# Minibinder mutations against a Hyphomicrobiales monooxygenase

The target is a monooxygenase from Hyphomicrobiales.

Target sequence: MIAEMVMFQLPAGMSRDDVLAAAYDTVPGWQANGDLLRKHYLLDEDNRTYGFYLWRSREAAERAHGSEFRQRVRERFGCEPSISYYDALLVLDNLNGEVSEDLGGPVSAP

Starting binder: NDEDERERRRRRIIAELRRLLRLLRRLRKLERMGNPEARALYREVMREMRELFRRAGDDPEVAYYFFIF

Here is the predicted structure of the unmutated complex.
Amino acid sequence: MIAEMVMFQLPAGMSRDDVLAAAYDTVPGWQANGDLLRKHYLLDEDNRTYGFYLWRSREAAERAHGSEFRQRVRERFGCEPSISYYDALLVLDNLNGEVSEDLGGPVSAP
Amino acid sequence: NDEDERERRRRRIIAELRRLLRLLRRLRKLERMGNPEARALYREVMREMRELFRRAGDDPEVAYYFFIF
């Protein structure tokens, strides 16, 4: 399981509600990606947006966030996105009482 | 010509995705208000949107609207 952090700077004029609305517009697209296991949409005090992704593979992450994505961020927001990759070792989910080394898990037989 | 037809088909797919996105926004509001049918309708709309995303492929306008964040 691969973690990816994607960060880029948003304009100071985009409010938290504006950013949340824009994030919601991307949800259907990411829901359609079968290689994406989890995504957290984050915003800091300086209007940097972060996408924290858990992927089935690094190849899936790199397909989503290649040179064309970097160009779109430059065109829309005038900045270069920062992208980092991590070996995602473990997910602790206290709300559901779950501890998982791989959210995708093995393929279940019917 | 063939390029004009491909561009018209592309524009129709994008228009339909945007229409379905507006519908999903309304379904989210209805679900928050406790409408029991909204979740099932959301899943049906998502199935249609998945097929449209498949047909659109790596279209730059689709990526701009649905995958920038």

Every structure here is a model, and every statement about binding is a prediction drawn from it, not a measurement.

## Phe53 to His, Ile68 to Glu

The calculation disfavored Phe53 to His with Ile68 to Glu. Originally, Phe53 on binder helix 2 covered target Pro28, Gly29 and Ala32, while Ile68 in the tail lay against target Arg72, Val73 and Arg76. Both replacements were more polar, but without a reliable pose their effects could not be separated.

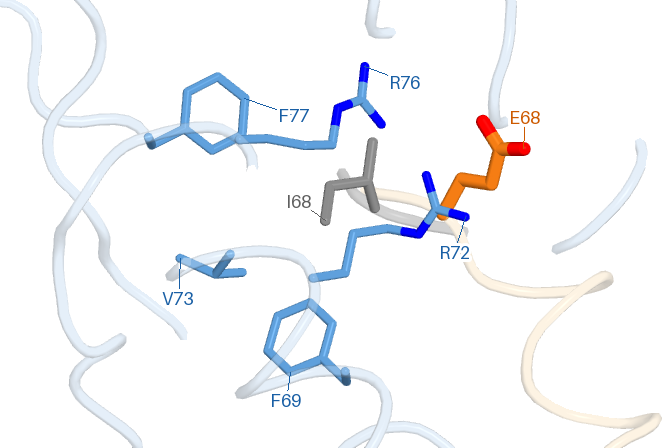
Ile68 to Glu near target Arg72, Val73 and Arg76, with the old side chain gray, the new one orange and target residues blue. These views use one predicted model apiece and draw its polar contacts as dashes; a bond that most other predictions lack is treated as absent in the text.

## Phe66 to Tyr

Phe66 to Tyr was disfavored. This helix 3 residue had only grazed target Asp25, Thr26, Gly29 and Trp30. The variant could not be placed confidently, so the added hydroxyl's cost went unexplained.

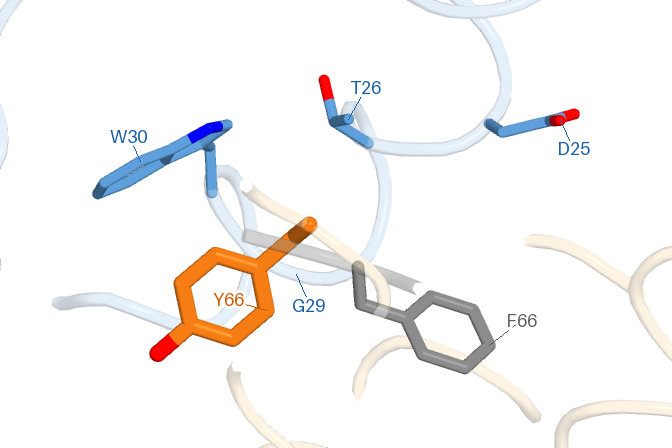
Phe66 to Tyr near target Asp25, Thr26, Gly29 and Trp30.

## Ile68 to Arg

Ile68 to Arg was favored and became the template, the design carried forward. The residue traded its packing on target Arg72, Val73 and Arg76 for a salt bridge with target Asp25. That charge pairing plausibly helped, though binder Phe69 also shifted, gaining target Phe8 and losing Thr26 and Thr49.

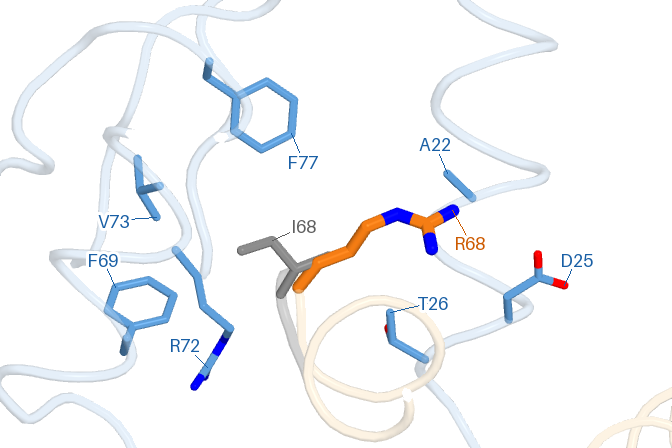
Ile68 to Arg near target Asp25, Arg72 and Val73.

## Met49 to Ala, Tyr64 to Ser, Arg68 to Ile, Phe69 to Gln

Combining Met49 to Ala, Tyr64 to Ser, Arg68 to Ile and Phe69 to Gln was disfavored. The pose shifted and residue 68 lost its salt bridge. Gln69 hydrogen-bonded to target Thr49 but gave up the ring's contacts with target Leu10, Val19, Ala22, Ala23 and Tyr41, possibly a poor exchange in such nonpolar surroundings.

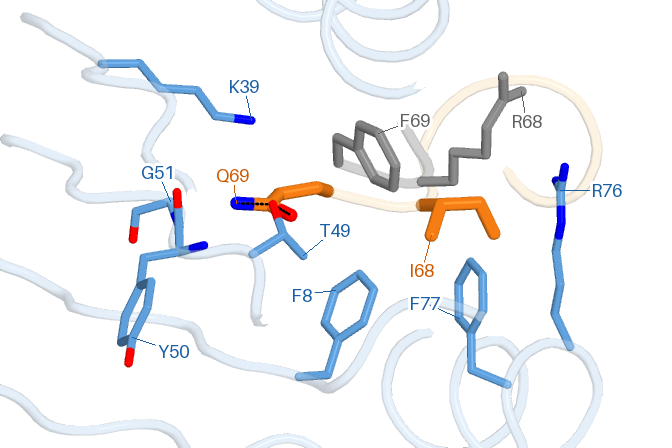
Phe69 to Gln and Arg68 to Ile near target Phe8, Lys39, Thr49 and Phe77.

## Glu5 to Ala, Arg50 to Val, Phe67 to Asn, Phe69 to Leu

The calculation favored Glu5 to Ala, Arg50 to Val, Phe67 to Asn and Phe69 to Leu together, making this the template. Val50 exchanged a hydrogen bond to the target Gln31 backbone for packing across Pro28, Gln31 and Ala32, a surface suited to a compact hydrophobe.

Leu69 retained target Phe8, Ala22 and Ala23, plus backbone hydrogen bonds to Trp30 and Lys39. Asn67 stayed against target Trp30, and residue 5 made no lasting contact. No mutation could be credited individually.

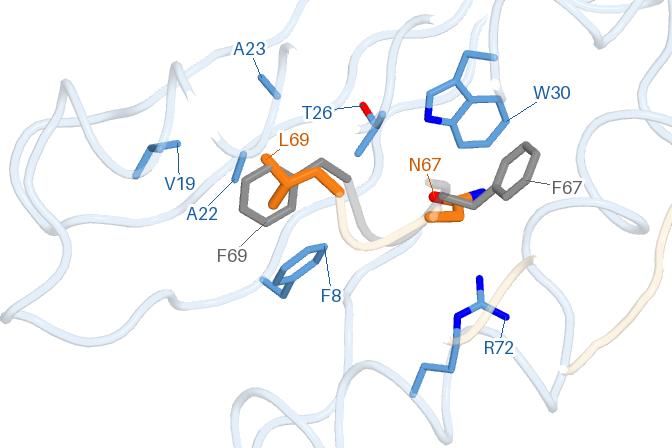
Phe69 to Leu and Phe67 to Asn near target Phe8, Ala22, Ala23 and Trp30.

## Leu41 to Lys, Met46 to Ser

Leu41 to Lys with Met46 to Ser came out about even, and the template stayed. Residue 41 made no steady target contact either way. Ser46 replaced packing on target Val27 and Pro28 with a hydrogen bond to Gln31, which may have compensated.

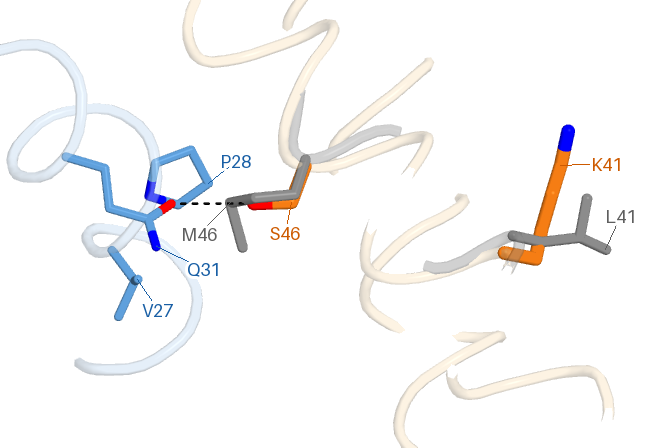
Met46 to Ser and Leu41 to Lys, with target Val27, Pro28 and Gln31.

## Leu21 to Phe, Arg25 to Glu, Arg28 to Leu, Arg54 to Glu

Leu21 to Phe, Arg25 to Glu, Arg28 to Leu and Arg54 to Glu were strongly disfavored as a set, with no dependable pose. In the template, Leu21 and Arg28 on helix 1 touched target Asp25 and Tyr24, respectively, and Arg25 formed a salt bridge with Asp25. Reversing that charge could have introduced repulsion.

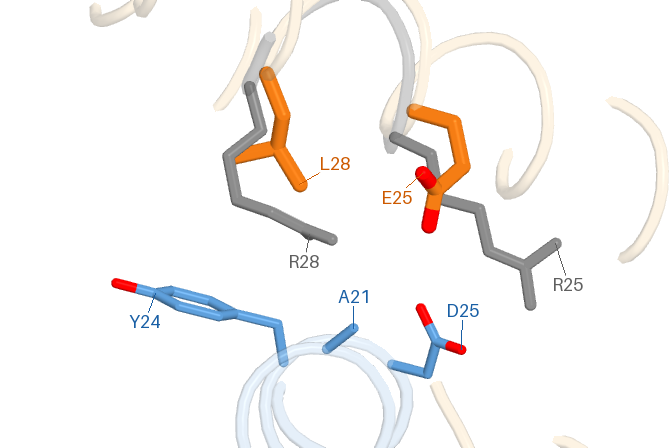
Arg28 to Leu and Arg25 to Glu, overlaid on the earlier pose, near target Tyr24 and Asp25.

## Tyr64 to Gln

On its own, Tyr64 to Gln was disfavored by the calculation. Gln64 still touched target Arg72, but the backbone hydrogen bond to target Arg76 disappeared. Losing that link, or the ring's broad face against arginine, may have mattered.

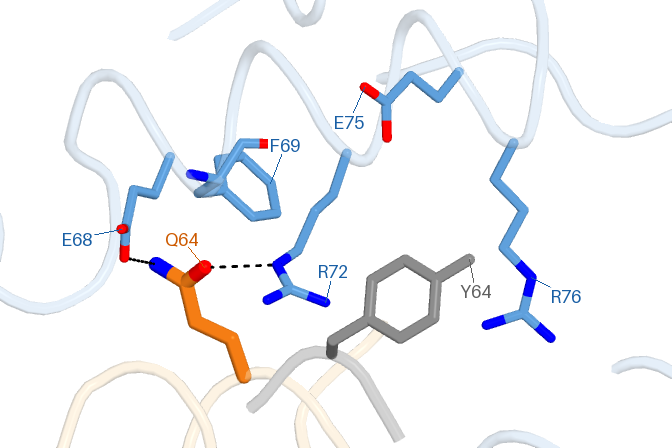
Tyr64 to Gln near target Glu68, Arg72 and Arg76.

## Leu24 to Gln, Arg25 to Tyr, Val50 to Ile, Tyr65 to Phe

The calculation strongly disfavored Leu24 to Gln, Arg25 to Tyr, Val50 to Ile and Tyr65 to Phe. Ile50 kept valine's partners, Gln24 gained a hydrogen bond to the target Tyr24 backbone, and residue 65 lost a faint contact with target Arg76. The likeliest cost was uncharged Tyr25, which abandoned the salt bridge to target Asp25.

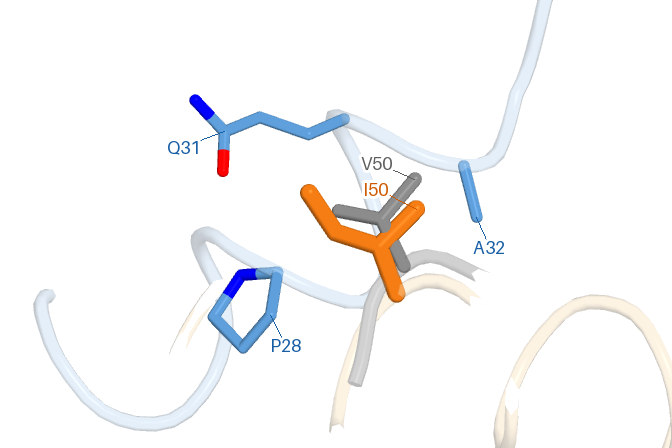
Val50 to Ile near target Pro28, Gln31 and Ala32.

## Phe53 to Leu

Phe53 to Leu was disfavored. Leucine reached target Pro28 but not Gly29, and binder Pro60, Asn67 and Leu69 also lost contacts. Glycine leaves the helix backbone exposed, and a flat ring probably covered it better than a branched chain.

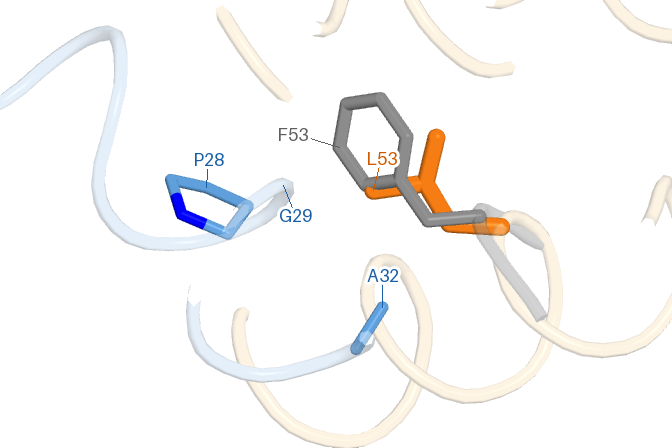
Phe53 to Leu near target Pro28, Gly29 and Ala32.

## Leu21 to Met, Arg25 to Leu, Arg28 to His, Ala63 to Phe

A variant carrying Leu21 to Met, Arg25 to Leu, Arg28 to His and Ala63 to Phe was heavily disfavored. Its placement was uncertain. It removed both arginines facing target Tyr24 and Asp25 and added bulk where Ala63 had brushed target Arg72; either change could have hurt.

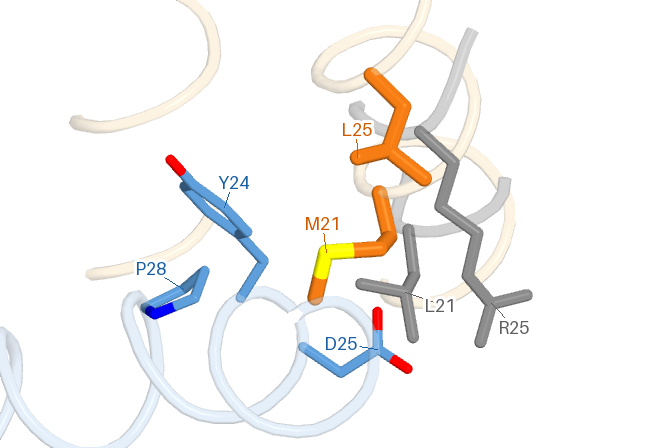
Leu21 to Met and Arg25 to Leu near target Tyr24, Asp25 and Pro28.

## Met49 to Ala, Tyr64 to Ser

The pairing of Met49 to Ala and Tyr64 to Ser was disfavored. Ala49 still touched target Pro28, though with a much smaller side chain. Ser64 left target Arg72 and Arg76 for Glu68. New contacts elsewhere, including a backbone hydrogen bond from binder Leu69 to target Tyr53, apparently did not compensate.

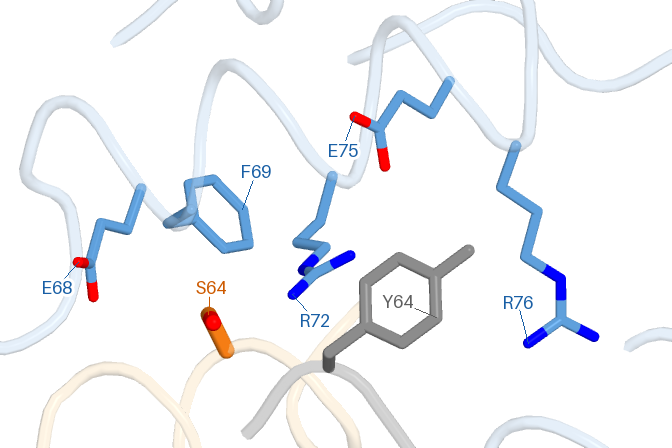
Tyr64 to Ser near target Glu68, Arg72 and Arg76.

## Arg28 to Glu, Phe53 to Leu, Arg54 to Lys, Arg68 to Lys

Together, Arg28 to Glu, Phe53 to Leu, Arg54 to Lys and Arg68 to Lys were strongly disfavored by the calculation. No trustworthy pose emerged. Leu53 had already been disfavored alone, and Glu28 may have added repulsion near target Asp25.

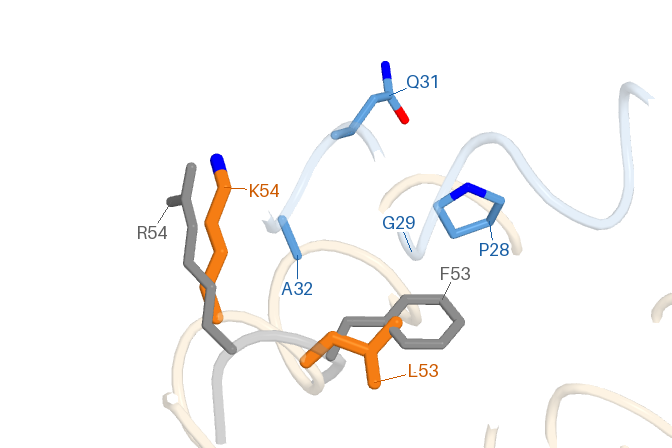
Phe53 to Leu and Arg54 to Lys near target Pro28, Gly29 and Ala32.

## Arg28 to Leu

The calculation disfavored Arg28 to Leu. Leucine still packed against target Tyr24, so touching that ring was apparently not enough. Positive charge near target Asp25 may have been useful, although binder Arg68 also lost contact with target Arg76.

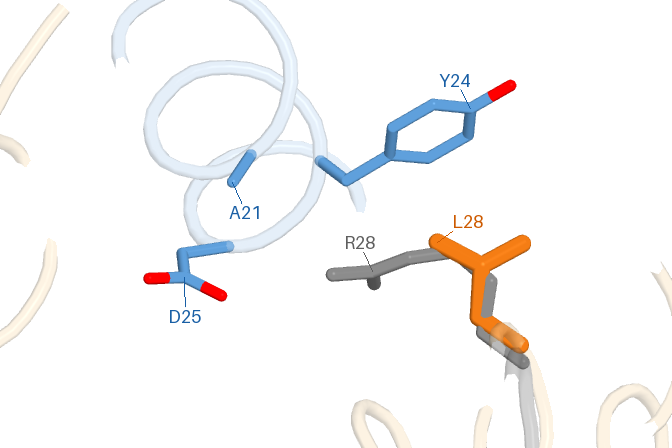
Arg28 to Leu near target Ala21, Tyr24 and Asp25.

## Arg54 to Asp

Arg54 to Asp was strongly disfavored. The short aspartate scarcely reached target Ala32, and binder Val50 lost target Pro28. Shorter reach, reversed charge and aspartate's low helix propensity could all have contributed; the contacts alone hardly explained so large a drop.

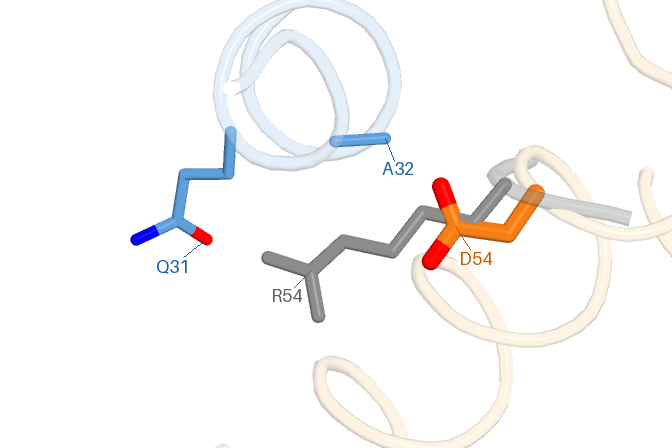
Arg54 to Asp near target Gln31 and Ala32.

## Arg28 to Phe, Val50 to Leu, Tyr64 to Ala, Asn67 to Leu

With Arg28 to Phe, Val50 to Leu, Tyr64 to Ala and Asn67 to Leu, the variant was heavily disfavored. These residues had touched target Tyr24, Pro28, Arg72 and Trp30, respectively. The mutations spanned the interface and left the pose unresolved, so no single cause stood out.

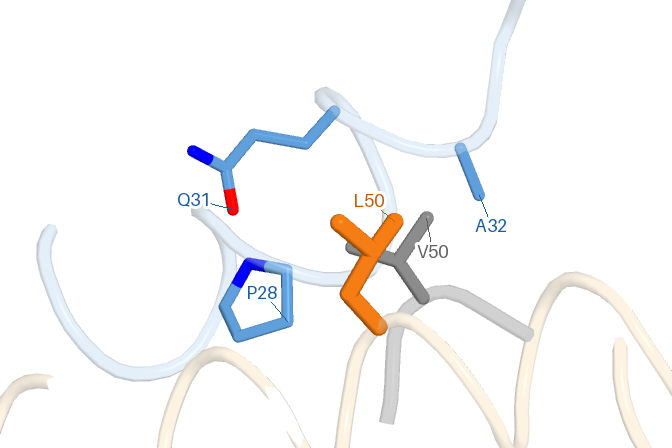
Val50 to Leu near target Pro28, Gln31 and Ala32.

## Met46 to Ile, Phe53 to Val, Ala63 to Tyr, Leu69 to Tyr

Met46 to Ile, Phe53 to Val, Ala63 to Tyr and Leu69 to Tyr proved strongly disfavored in combination. Lacking a credible pose, explanations remained tentative. Val53 removed the ring over target Gly29, and Tyr69 may have brought an unsatisfied hydroxyl toward target Phe8 and Ala22.

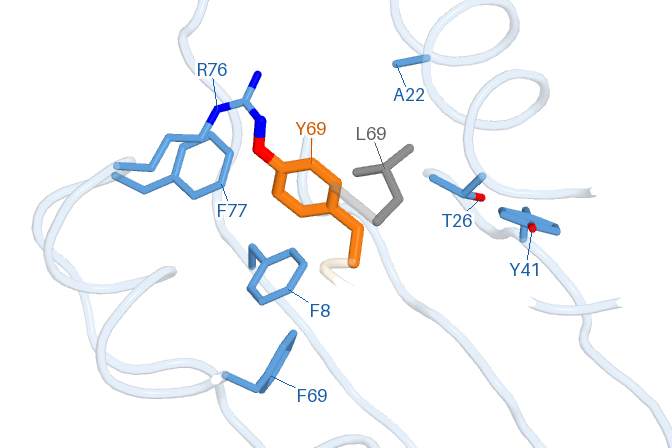
Leu69 to Tyr near target Phe8, Ala22 and Tyr41.

## Tyr64 to Ser, Arg68 to Ile

Tyr64 to Ser with Arg68 to Ile was favored by the calculation and became the template. In the previous template, Arg68 had no longer bridged to target Asp25 and instead sat near the like-charged Arg76. Ile68 plausibly relieved that repulsion while packing on target Arg72, Val73 and Arg76.

Ser64 touched target Glu68, binder Tyr65 took over the backbone hydrogen bond to Arg76, and binder Arg28 gained a salt bridge with Asp25. Both mutations had appeared in disfavored variants, suggesting that their value depended on context.

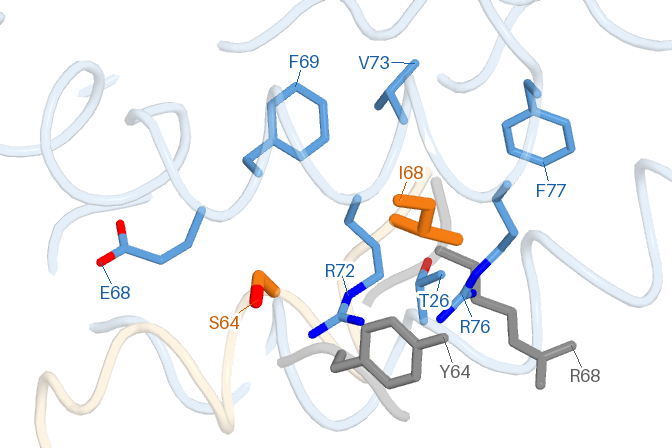
Arg68 to Ile and Tyr64 to Ser near target Glu68, Arg72, Val73 and Arg76.

## Arg54 to Lys

The calculation was essentially indifferent to Arg54 to Lys, which was not carried forward. Lysine kept the contact with target Ala32, suggesting that either long, positive side chain would serve.

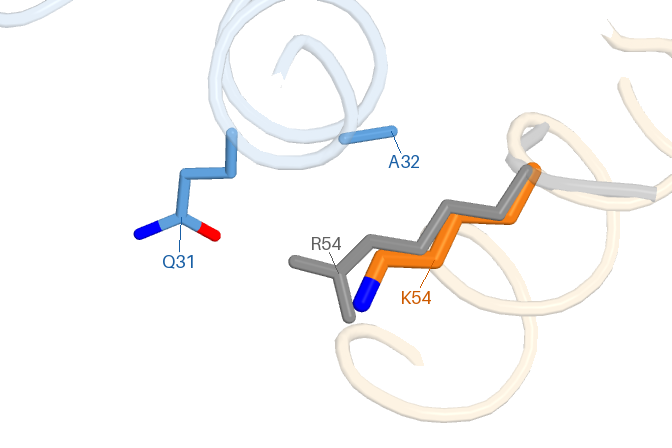
Arg54 to Lys near target Gln31 and Ala32.

## What the predictions favor for this target

The best design was the Ser64 and Ile68 template, strongly favored over the start and confidently modeled. It also carried Ala5, Val50, Asn67 and Leu69.

Final binder: NDEDARERRRRRIIAELRRLLRLLRRLRKLERMGNPEARALYREVMREMVELFRRAGDDPEVASYFNIL

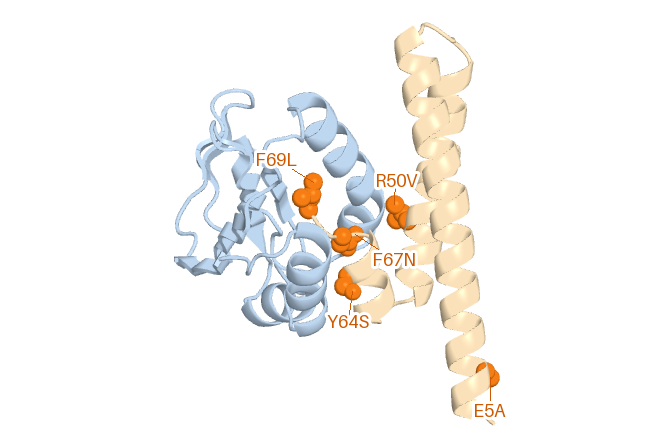
The final complex, with the target pale blue, the binder pale orange and side chains that differ from the start as orange spheres.

On binder helix 1, the predictions favor Arg25 and Arg28, both paired with target Asp25 in the final model, with Leu21 packed alongside. Every variant replacing either arginine was disfavored, although only position 28 was tested alone.

On helix 2, they favor covering target Pro28, Gly29 and Ala32 with aromatic Phe53, flanked by hydrophobic Met49 and Val50. Position 54 suits a long, positive side chain, while position 46 appears more forgiving.

In the tail, they favor a hydrophobic residue 69 against target Phe8, Ala22 and Ala23, with backbone hydrogen bonds to target Trp30 and Lys39. Positions 64 and 68 are best chosen together: Ser64 with Ile68 came out ahead, and Arg68 was favored when it reached target Asp25.

The predictions argue against acidic residues facing target Asp25, aspartate at binder position 54, tyrosine at 66, losing the ring at 53, and probably an unpaired positive charge beside target Arg76.